Biochemist: The target is SixA, a putative phosphohistidine phosphatase from Elusimicrobium minutum.

Target sequence: MIYNLNMTSIIFMRHSYALDALESGAKTDAGRVLSTKGITAAEQASKALELRGVKPVKILSSTLKRAIQTAEITSKHFNVPVKQNIELNGGLPTTKYWQFIKENSVENKTIIVISHNPDISVLISALANEHISLAPAEFAVISFEENFSKAILEPIVKEDLNDVR

Starting nanobody, numbered sequentially: QVQLQESGGGLVQAGGSLRLSCAASGTSLSGYRMGWYRQAPGKERELVASIASDGSTNYADSVKGRFTISRDNAKNTVYLQMNSLKPEDTAVYYCAVSRRIGEWSDTYDIYWGQGTQVTVSS

Computed backbone of the complex, before any changes:
């Protein structure tokens, strides 16, 4: 069982592999784009979510190009809107970061959040009360009891790049 | 705070050579990727060459075989040797350096120099 339609759930995804600043020709960090490997990994992650039976209603992404690209690839798989949010760019205290995500979740529905390390891994670790460090394009699925009173982490499944075609 | 200063620009005839230097202060550049960008009037800034901390290099197609990037970590300096210069190489040349801001961070710091003018006359 991947999801319970009677629970609020959030899929936390780190954006996929991006080129470094000077390699991509980007003038700023914000302009860094996904590599070819990054596009492939985002497609694989989206397919993995589909196979789990995930039914998201929207995607929240940061405003940085690498997160937007990851979100657009994911959006194609689920045909759901993407909202860009500066609060997901990184740098907020974890409590404010979490508060923003909670305020934008949908009761008894699933959303996808695409954001950045270290912020996203730190939040997930705090919610699950265990050490979690996401690789690019990796995700964690967390379901919540009423009023976010209890977090239930689904097992994290690493992407198998050997199955990419 | 990383501060970068370019030097070595100037006026040169087509077919000539120049060597640009970029000296850094405020930190050691040994862990940084370093690069040169250029911007001609009315054009967007473009990557010319970059050199990673491990010494690997990357060049724009328009300069391959003519330009060479190198670094001297002891002097905290990156160089661009420009040979067989063409009028199309006329631009302001900028030094840039980048580094991930922390372990596991998805964010890079990027620092820019003030630029040095290169003018290649026909």
């Amino acid at each position: 069982m991947i999801y319970n339609l009677n629970m609020t759930s959030i899929i936390f995804m780190r954006h996929s592999y991006a080129l470094d600043a000077l390699e991509s020709g980007a003038k700023t960090d914000a302009g860094r784009v996904l590599s070819t490997k990054g596009i492939t990994a985002a497609e694989q992650a989206s397919k993995a979510l589909e196979l789990r039976g995930v039914k998201p209603v929207k995607i929240l992404s940061s405003t940085l190009k690498r997160a937007i690209q990851t979100a657009e690839i994911t959006s194609k798989h689920f045909n759901v809107p993407v909202k860009q949010n500066i609060e997901l760019n990184g740098g907020l205290p974890t409590t404010k970061y979490w508060q923003f995500i909670k305020e934008n979740s949908v009761e008894n529905k699933t959303i996808i959040v695409i954001s950045h390390n270290p912020d996203i891994s730190v939040l997930i670790s705090a919610l699950a009360n265990e050490h979690i460090s996401l690789a690019p394009a990796e995700f964690a699925v967390i379901s919540f009891e009423e009023n976010f009173s209890k977090a239930i982490l689904e097992p994290i499944v690493k992407e198998d790049l050997n199955d990419v075609r | 705070q990383v501060q970068l200063q370019e030097s070595g620009g100037g006026l040169v005839q087509a077919g000539g050579s120049l060597r640009l230097s970029c000296a850094a202060s405020g930190t050691s550049l040994s862990g940084y990727r370093m690069g040169w960008y250029r911007q001609a009037p009315g054009k967007e800034r473009e990557l010319v060459a970059s050199i990673a901390s491990d010494g690997s290099t990357n060049y724009a197609d328009s300069v391959k075989g003519r330009f060479t990037i190198s670094r001297d970590n002891a002097k905290n300096t990156v160089y661009l040797q420009m040979n067989s210069l063409k009028p199309e190489d006329t631009a302001v040349y900028y030094c840039a350096v980048s580094r991930r801001i922390g372990e596991w961070s998805d964010t890079y710091d990027i620092y820019w120099g003030q630029g040095t003018q290169v003018t290649v006359s026909s």

Structural biologist: Every structure and binding outcome here comes from prediction rather than measurement.

Biochemist: What does D106L do in the binder's CDR3?

Structural biologist: D106 forms a salt bridge with target R14 and hydrogen bonds with H15 and N117, while its backbone bonds to target R32 and R66. Leucine is predicted to be very damaging. No reliable pose emerges, probably because a hydrocarbon cannot satisfy this polar, positively charged pocket.

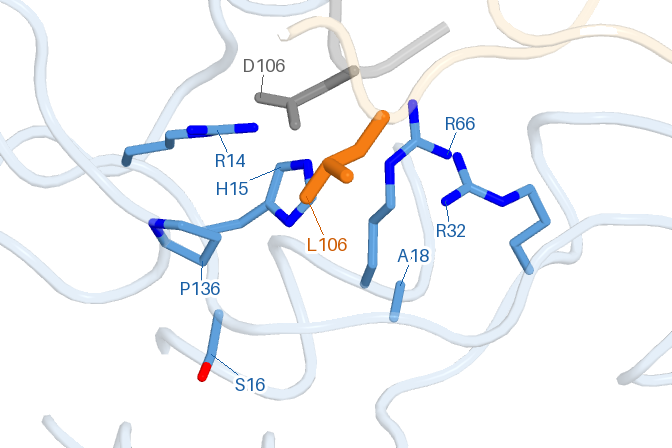
D106L near target R14, H15 and R66, with the old side chain gray, the new one orange and target residues blue. These views use one predicted model apiece and draw its polar contacts as dashes; only those that persist from model to model count as bonds in the text.

Biochemist: And N58L, in CDR2?

Structural biologist: N58 has no lasting target contact. The mutant outperforms in silico and becomes the parent. L58 rests against target E23, and binder R33 switches its salt bridge from target D20 to E23. Leucine may help position the glutamate for that pairing.

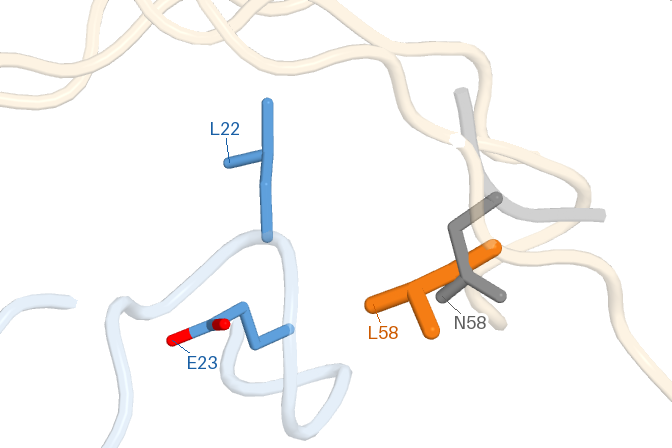
N58L beside target L22 and E23.

Biochemist: What about L58Y with T107D?

Structural biologist: L58 leans on target E23, while T107 in CDR3 grazes target D29 and R66. The predicted effect is strongly negative, with no dependable pose. Aspartate might repel D29, but either mutation could be responsible.

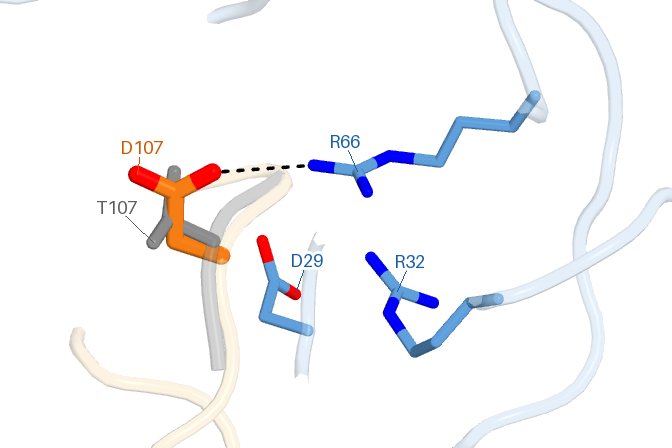
T107D near target D29, R32 and R66.

Biochemist: How do G35I, S50G, S105G and D106G fare together?

Structural biologist: G35 in CDR1 brushes target L22, and S50 in CDR2 hydrogen bonds to that leucine's backbone. S105 skims target N117 and P118, and D106 occupies the charged pocket. The set is expected to hurt badly, and the binder cannot be placed reliably. Losing the carboxylate is a plausible cause, though not isolated here.

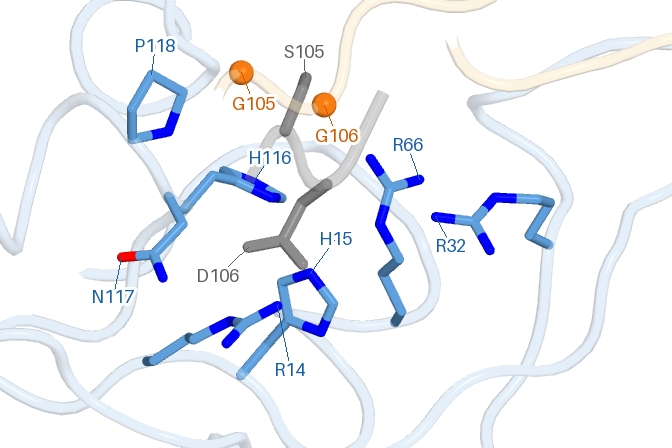
D106G and S105G near target R14, H15, N117 and P118.

Biochemist: And S98N with D106Y?

Structural biologist: S98 in CDR3 hydrogen bonds to target D20, and D106 pairs with target R14. This mutant underperforms severely in silico, without a trustworthy pose. A bulky neutral ring probably suits the pocket poorly, and asparagine may contribute too.

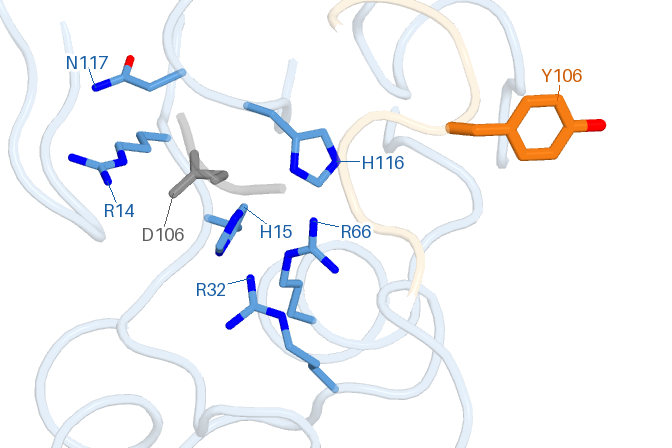
D106Y among target R14, H15, H116 and N117.

Biochemist: What happens with S50R, S105G, D106T and Y108K?

Structural biologist: S50 holds target L22, S105 skims target N117, and D106 engages target R14. Y108, also in CDR3, lies against target D20 and R32. The combination is predicted to be highly damaging. No convincing complex forms, which again fits a need for D106, although four mutations share the blame.

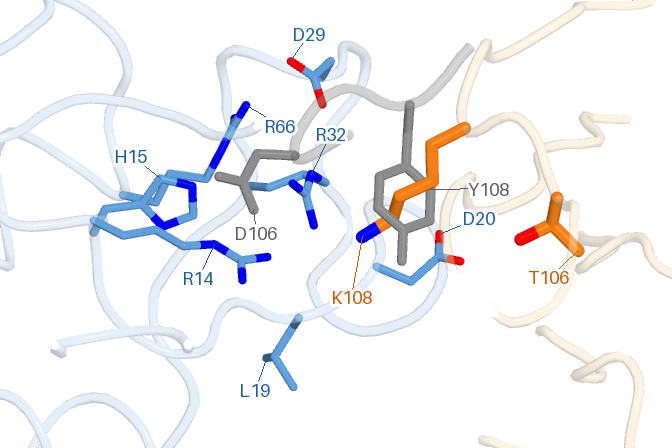
D106T and Y108K near target R14, D20, D29 and R32.

Biochemist: What about T107Y alone?

Structural biologist: Threonine makes only glancing contact with target D29 and R66. Tyrosine is predicted to be tolerated, with no clear gain, so the parent stays. It hydrogen bonds to the backbone of target N89 and lies against H116. There seems to be room for a ring, but the added contacts bring no evident benefit.

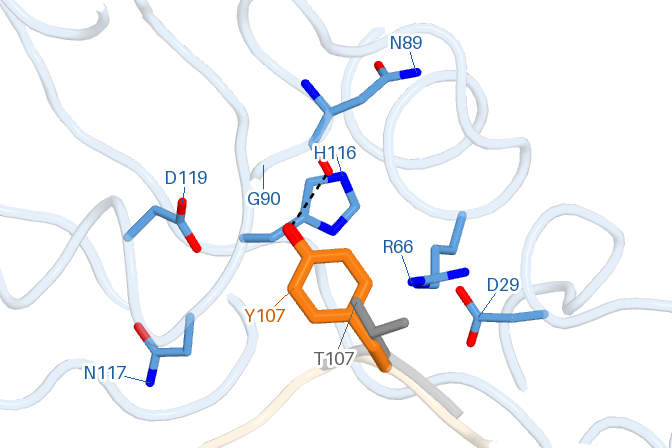
T107Y near target D29, R66, N89 and H116.

Biochemist: And L58Y by itself?

Structural biologist: L58 sits against target E23. This mutation is expected to hurt. Tyrosine finds no stable contact, and binder R33 loses its salt bridge to E23, supporting the idea that leucine organizes this patch. The loss is smaller than when T107D accompanies it, suggesting that the aspartate adds its own harm.

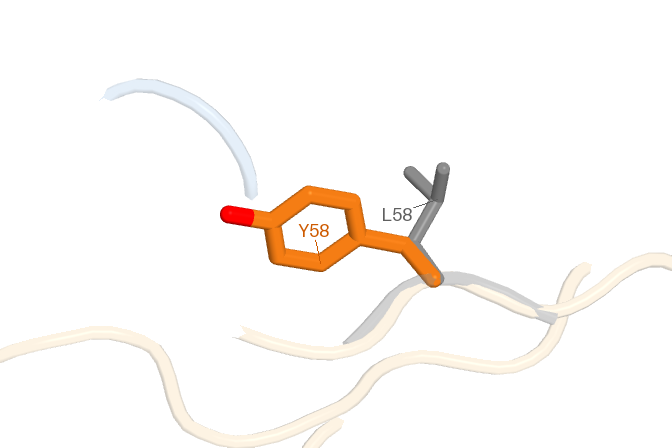
L58Y, with the old binder overlaid on the new pose.

Biochemist: What does V97G do, near the base of CDR3?

Structural biologist: V97 only brushes target L22. The predicted effect is strongly negative. Glycine keeps that faint contact, but binder R33 loses target E23, and framework Y37 loses its hydrogen bond to the backbone of target A21. The local contact explains little, so valine may instead support the binder's own structure.

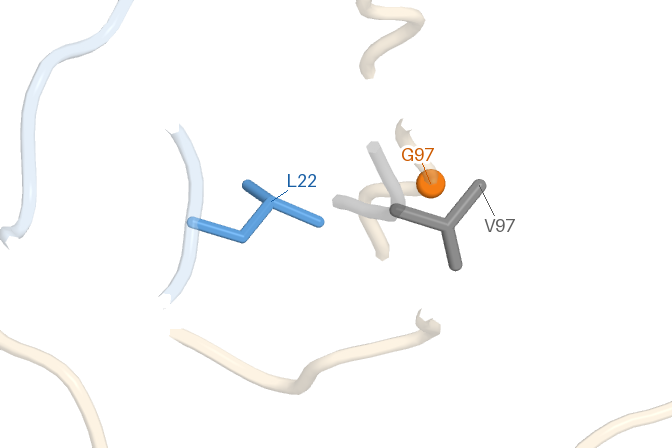
V97G beside target L22.

Biochemist: How about G31S with W104D?

Structural biologist: G31 in CDR1 has no persistent contact, and W104 in CDR3 grazes target N117, P118 and S133. The pair is predicted to be advantageous, and both enter the parent. D104 forms a salt bridge with target R14 and hydrogen bonds with N117 and S133, while S31 stays unengaged. A second acid by the positive pocket is the likelier explanation, though neither mutation is tested alone.

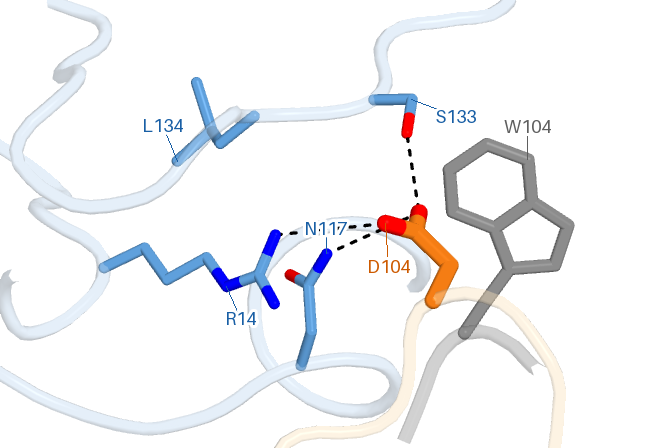
W104D near target R14, N117 and S133.

Biochemist: And L29I with T107Y?

Structural biologist: Binder L29, in CDR1, makes no regular contact, and T107 lightly touches target D29 and R66. The predicted effect is neutral, leaving the parent unchanged. I29 stays unengaged, while Y107 meets target N89, H116 and P118 and hydrogen bonds to D119. Losses may offset this, since binder L47 leaves target L22 and binder Y108 leaves target D20.

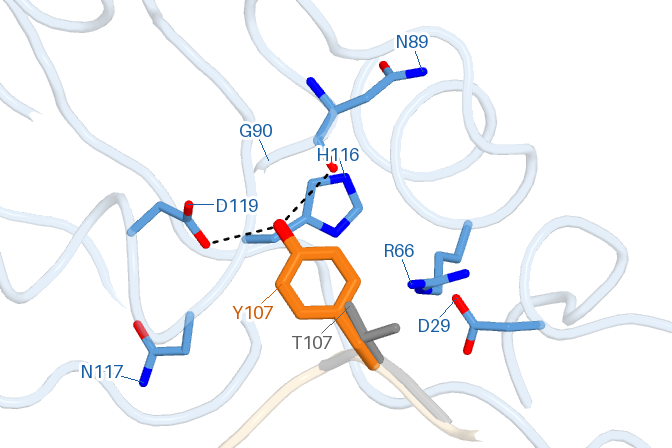
T107Y near target N89, H116 and D119.

Biochemist: What of S50T, L58I, A96S and Y108K?

Structural biologist: S50 and CDR3's A96 both press against target L22, L58 meets target E23, and Y108 covers target D20 and R32. In silico, the mutant underperforms by a wide margin and has no credible pose. Branching or polarity changes around L22 and E23 could disturb a close fit, as could losing the ring.

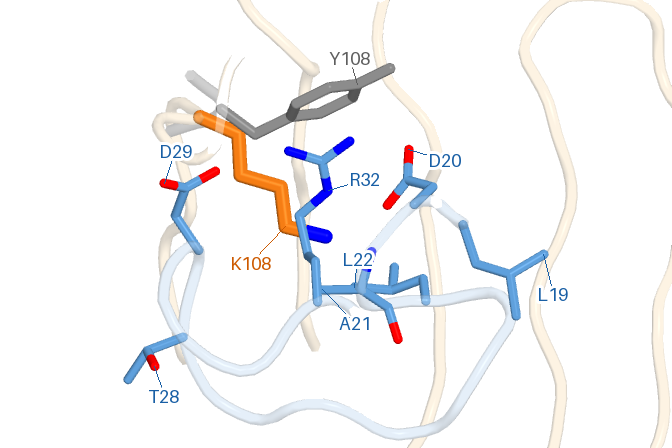
Y108K near target D20, D29 and R32.

Biochemist: How does L58F with I110L compare?

Structural biologist: L58 contacts target E23, and I110 in CDR3 sits against target A21 and T28. The pair is expected to hurt. L110 keeps those partners and adds target K27, but F58 hardly reaches E23. As with tyrosine, an aromatic ring may fit poorly at 58, though I110L could also contribute.

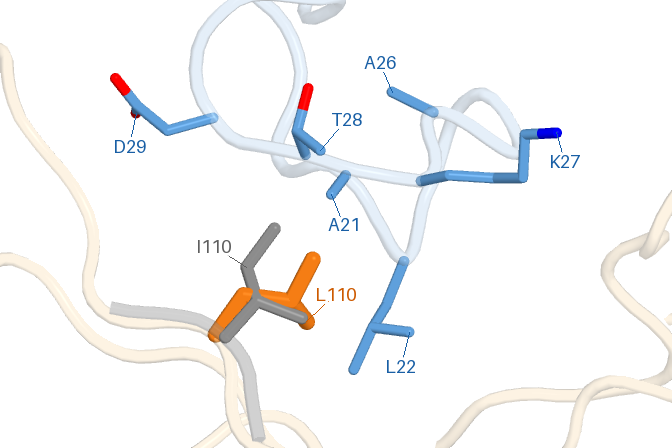
I110L near target A21, K27 and T28.

Biochemist: And G35R, D104E, T107N and Y108R?

Structural biologist: G35 brushes target L22, D104 pairs with target R14, T107 grazes target D29 and R66, and Y108 lies on target D20 and R32. Together the mutations are predicted to be very damaging. Without a reliable pose the cause is uncertain, but arginine in place of glycine might crowd L22.

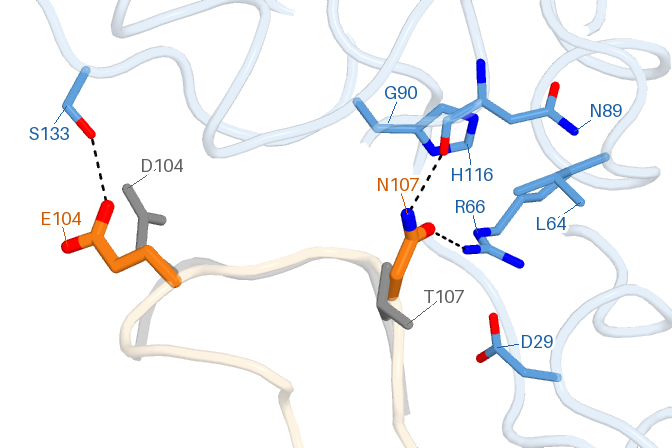
D104E and T107N near target R66, N89, H116 and S133.

Biochemist: What about V97T with D104E?

Structural biologist: V97 skims target L22, while D104 bonds to target R14, N117 and S133. The predicted effect is sharply negative. E104 retains hydrogen bonds to N117 and S133 but loses the salt bridge, and binder Y37 and S50 lose bonds to the target backbone. Glutamate may be too long, or threonine may unsettle the loop's base.

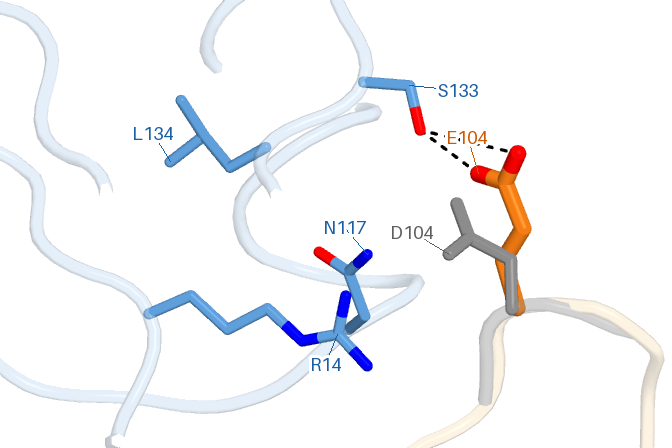
D104E near target R14, N117 and S133.

Biochemist: How do L29I, I101R, T107Y and Y108R fare?

Structural biologist: Neither L29 nor CDR3's I101 contacts the target consistently. T107 grazes target D29 and R66, and Y108 rests on target D20 and R32. The mutant outperforms in silico, so all four are kept. I29 and R101 remain unengaged, and Y107 again meets target N89, H116, P118 and D119. R108 gains a salt bridge to D20 and keeps the backbone bond to D29, despite lying near positive R32. Since L29I with T107Y is neutral, the new salt bridge plausibly helps, but its effect cannot be separated from I101R.

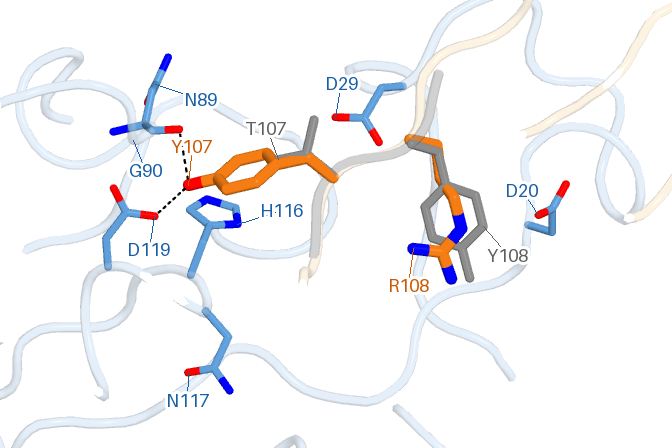
T107Y and Y108R near target D20, D29, N89 and D119.

Biochemist: Which design is best overall?

Structural biologist: That mutant, which is predicted to bind far better than the start. It carries L29I, G31S, N58L, I101R, W104D, T107Y and Y108R.

Its sequence: QVQLQESGGGLVQAGGSLRLSCAASGTSISSYRMGWYRQAPGKERELVASIASDGSTLYADSVKGRFTISRDNAKNTVYLQMNSLKPEDTAVYYCAVSRRRGEDSDYRDIYWGQGTQVTVSS

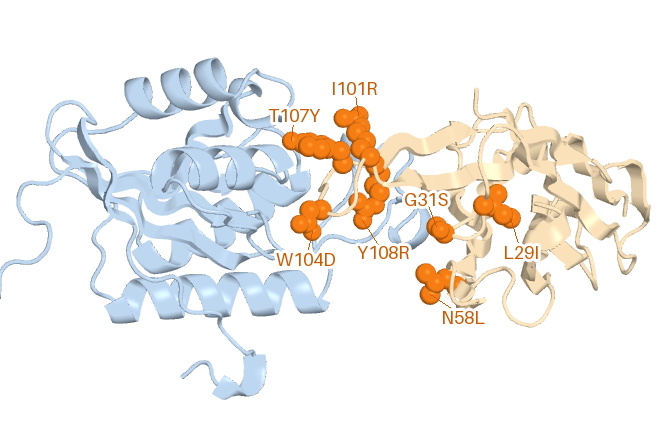
The final complex, with the target pale blue, the binder pale orange and side chains that differ from the start as orange spheres.

Biochemist: So what does this target want from a binder?

Structural biologist: The predictions favor aspartate at binder position 106, facing target R14 and H15. Every mutant that replaces it fares far worse. They also favor aspartate at 104 and arginine at 108 opposite target D20, although both gains come from combined mutations. In the final model, D104 keeps its bonds to target N117 and S133 but not its salt bridge. Position 107 accepts threonine or tyrosine.

Around target L22 and E23, the models favor binder R33, Y37 and L58, with small residues at 35, 50, 96 and 98, while binder I110 covers target A21 and T28. They argue against aromatics at 58 and glycine at 97 and, less certainly, against an acid at 107, glutamate at 104 or lysine at 108.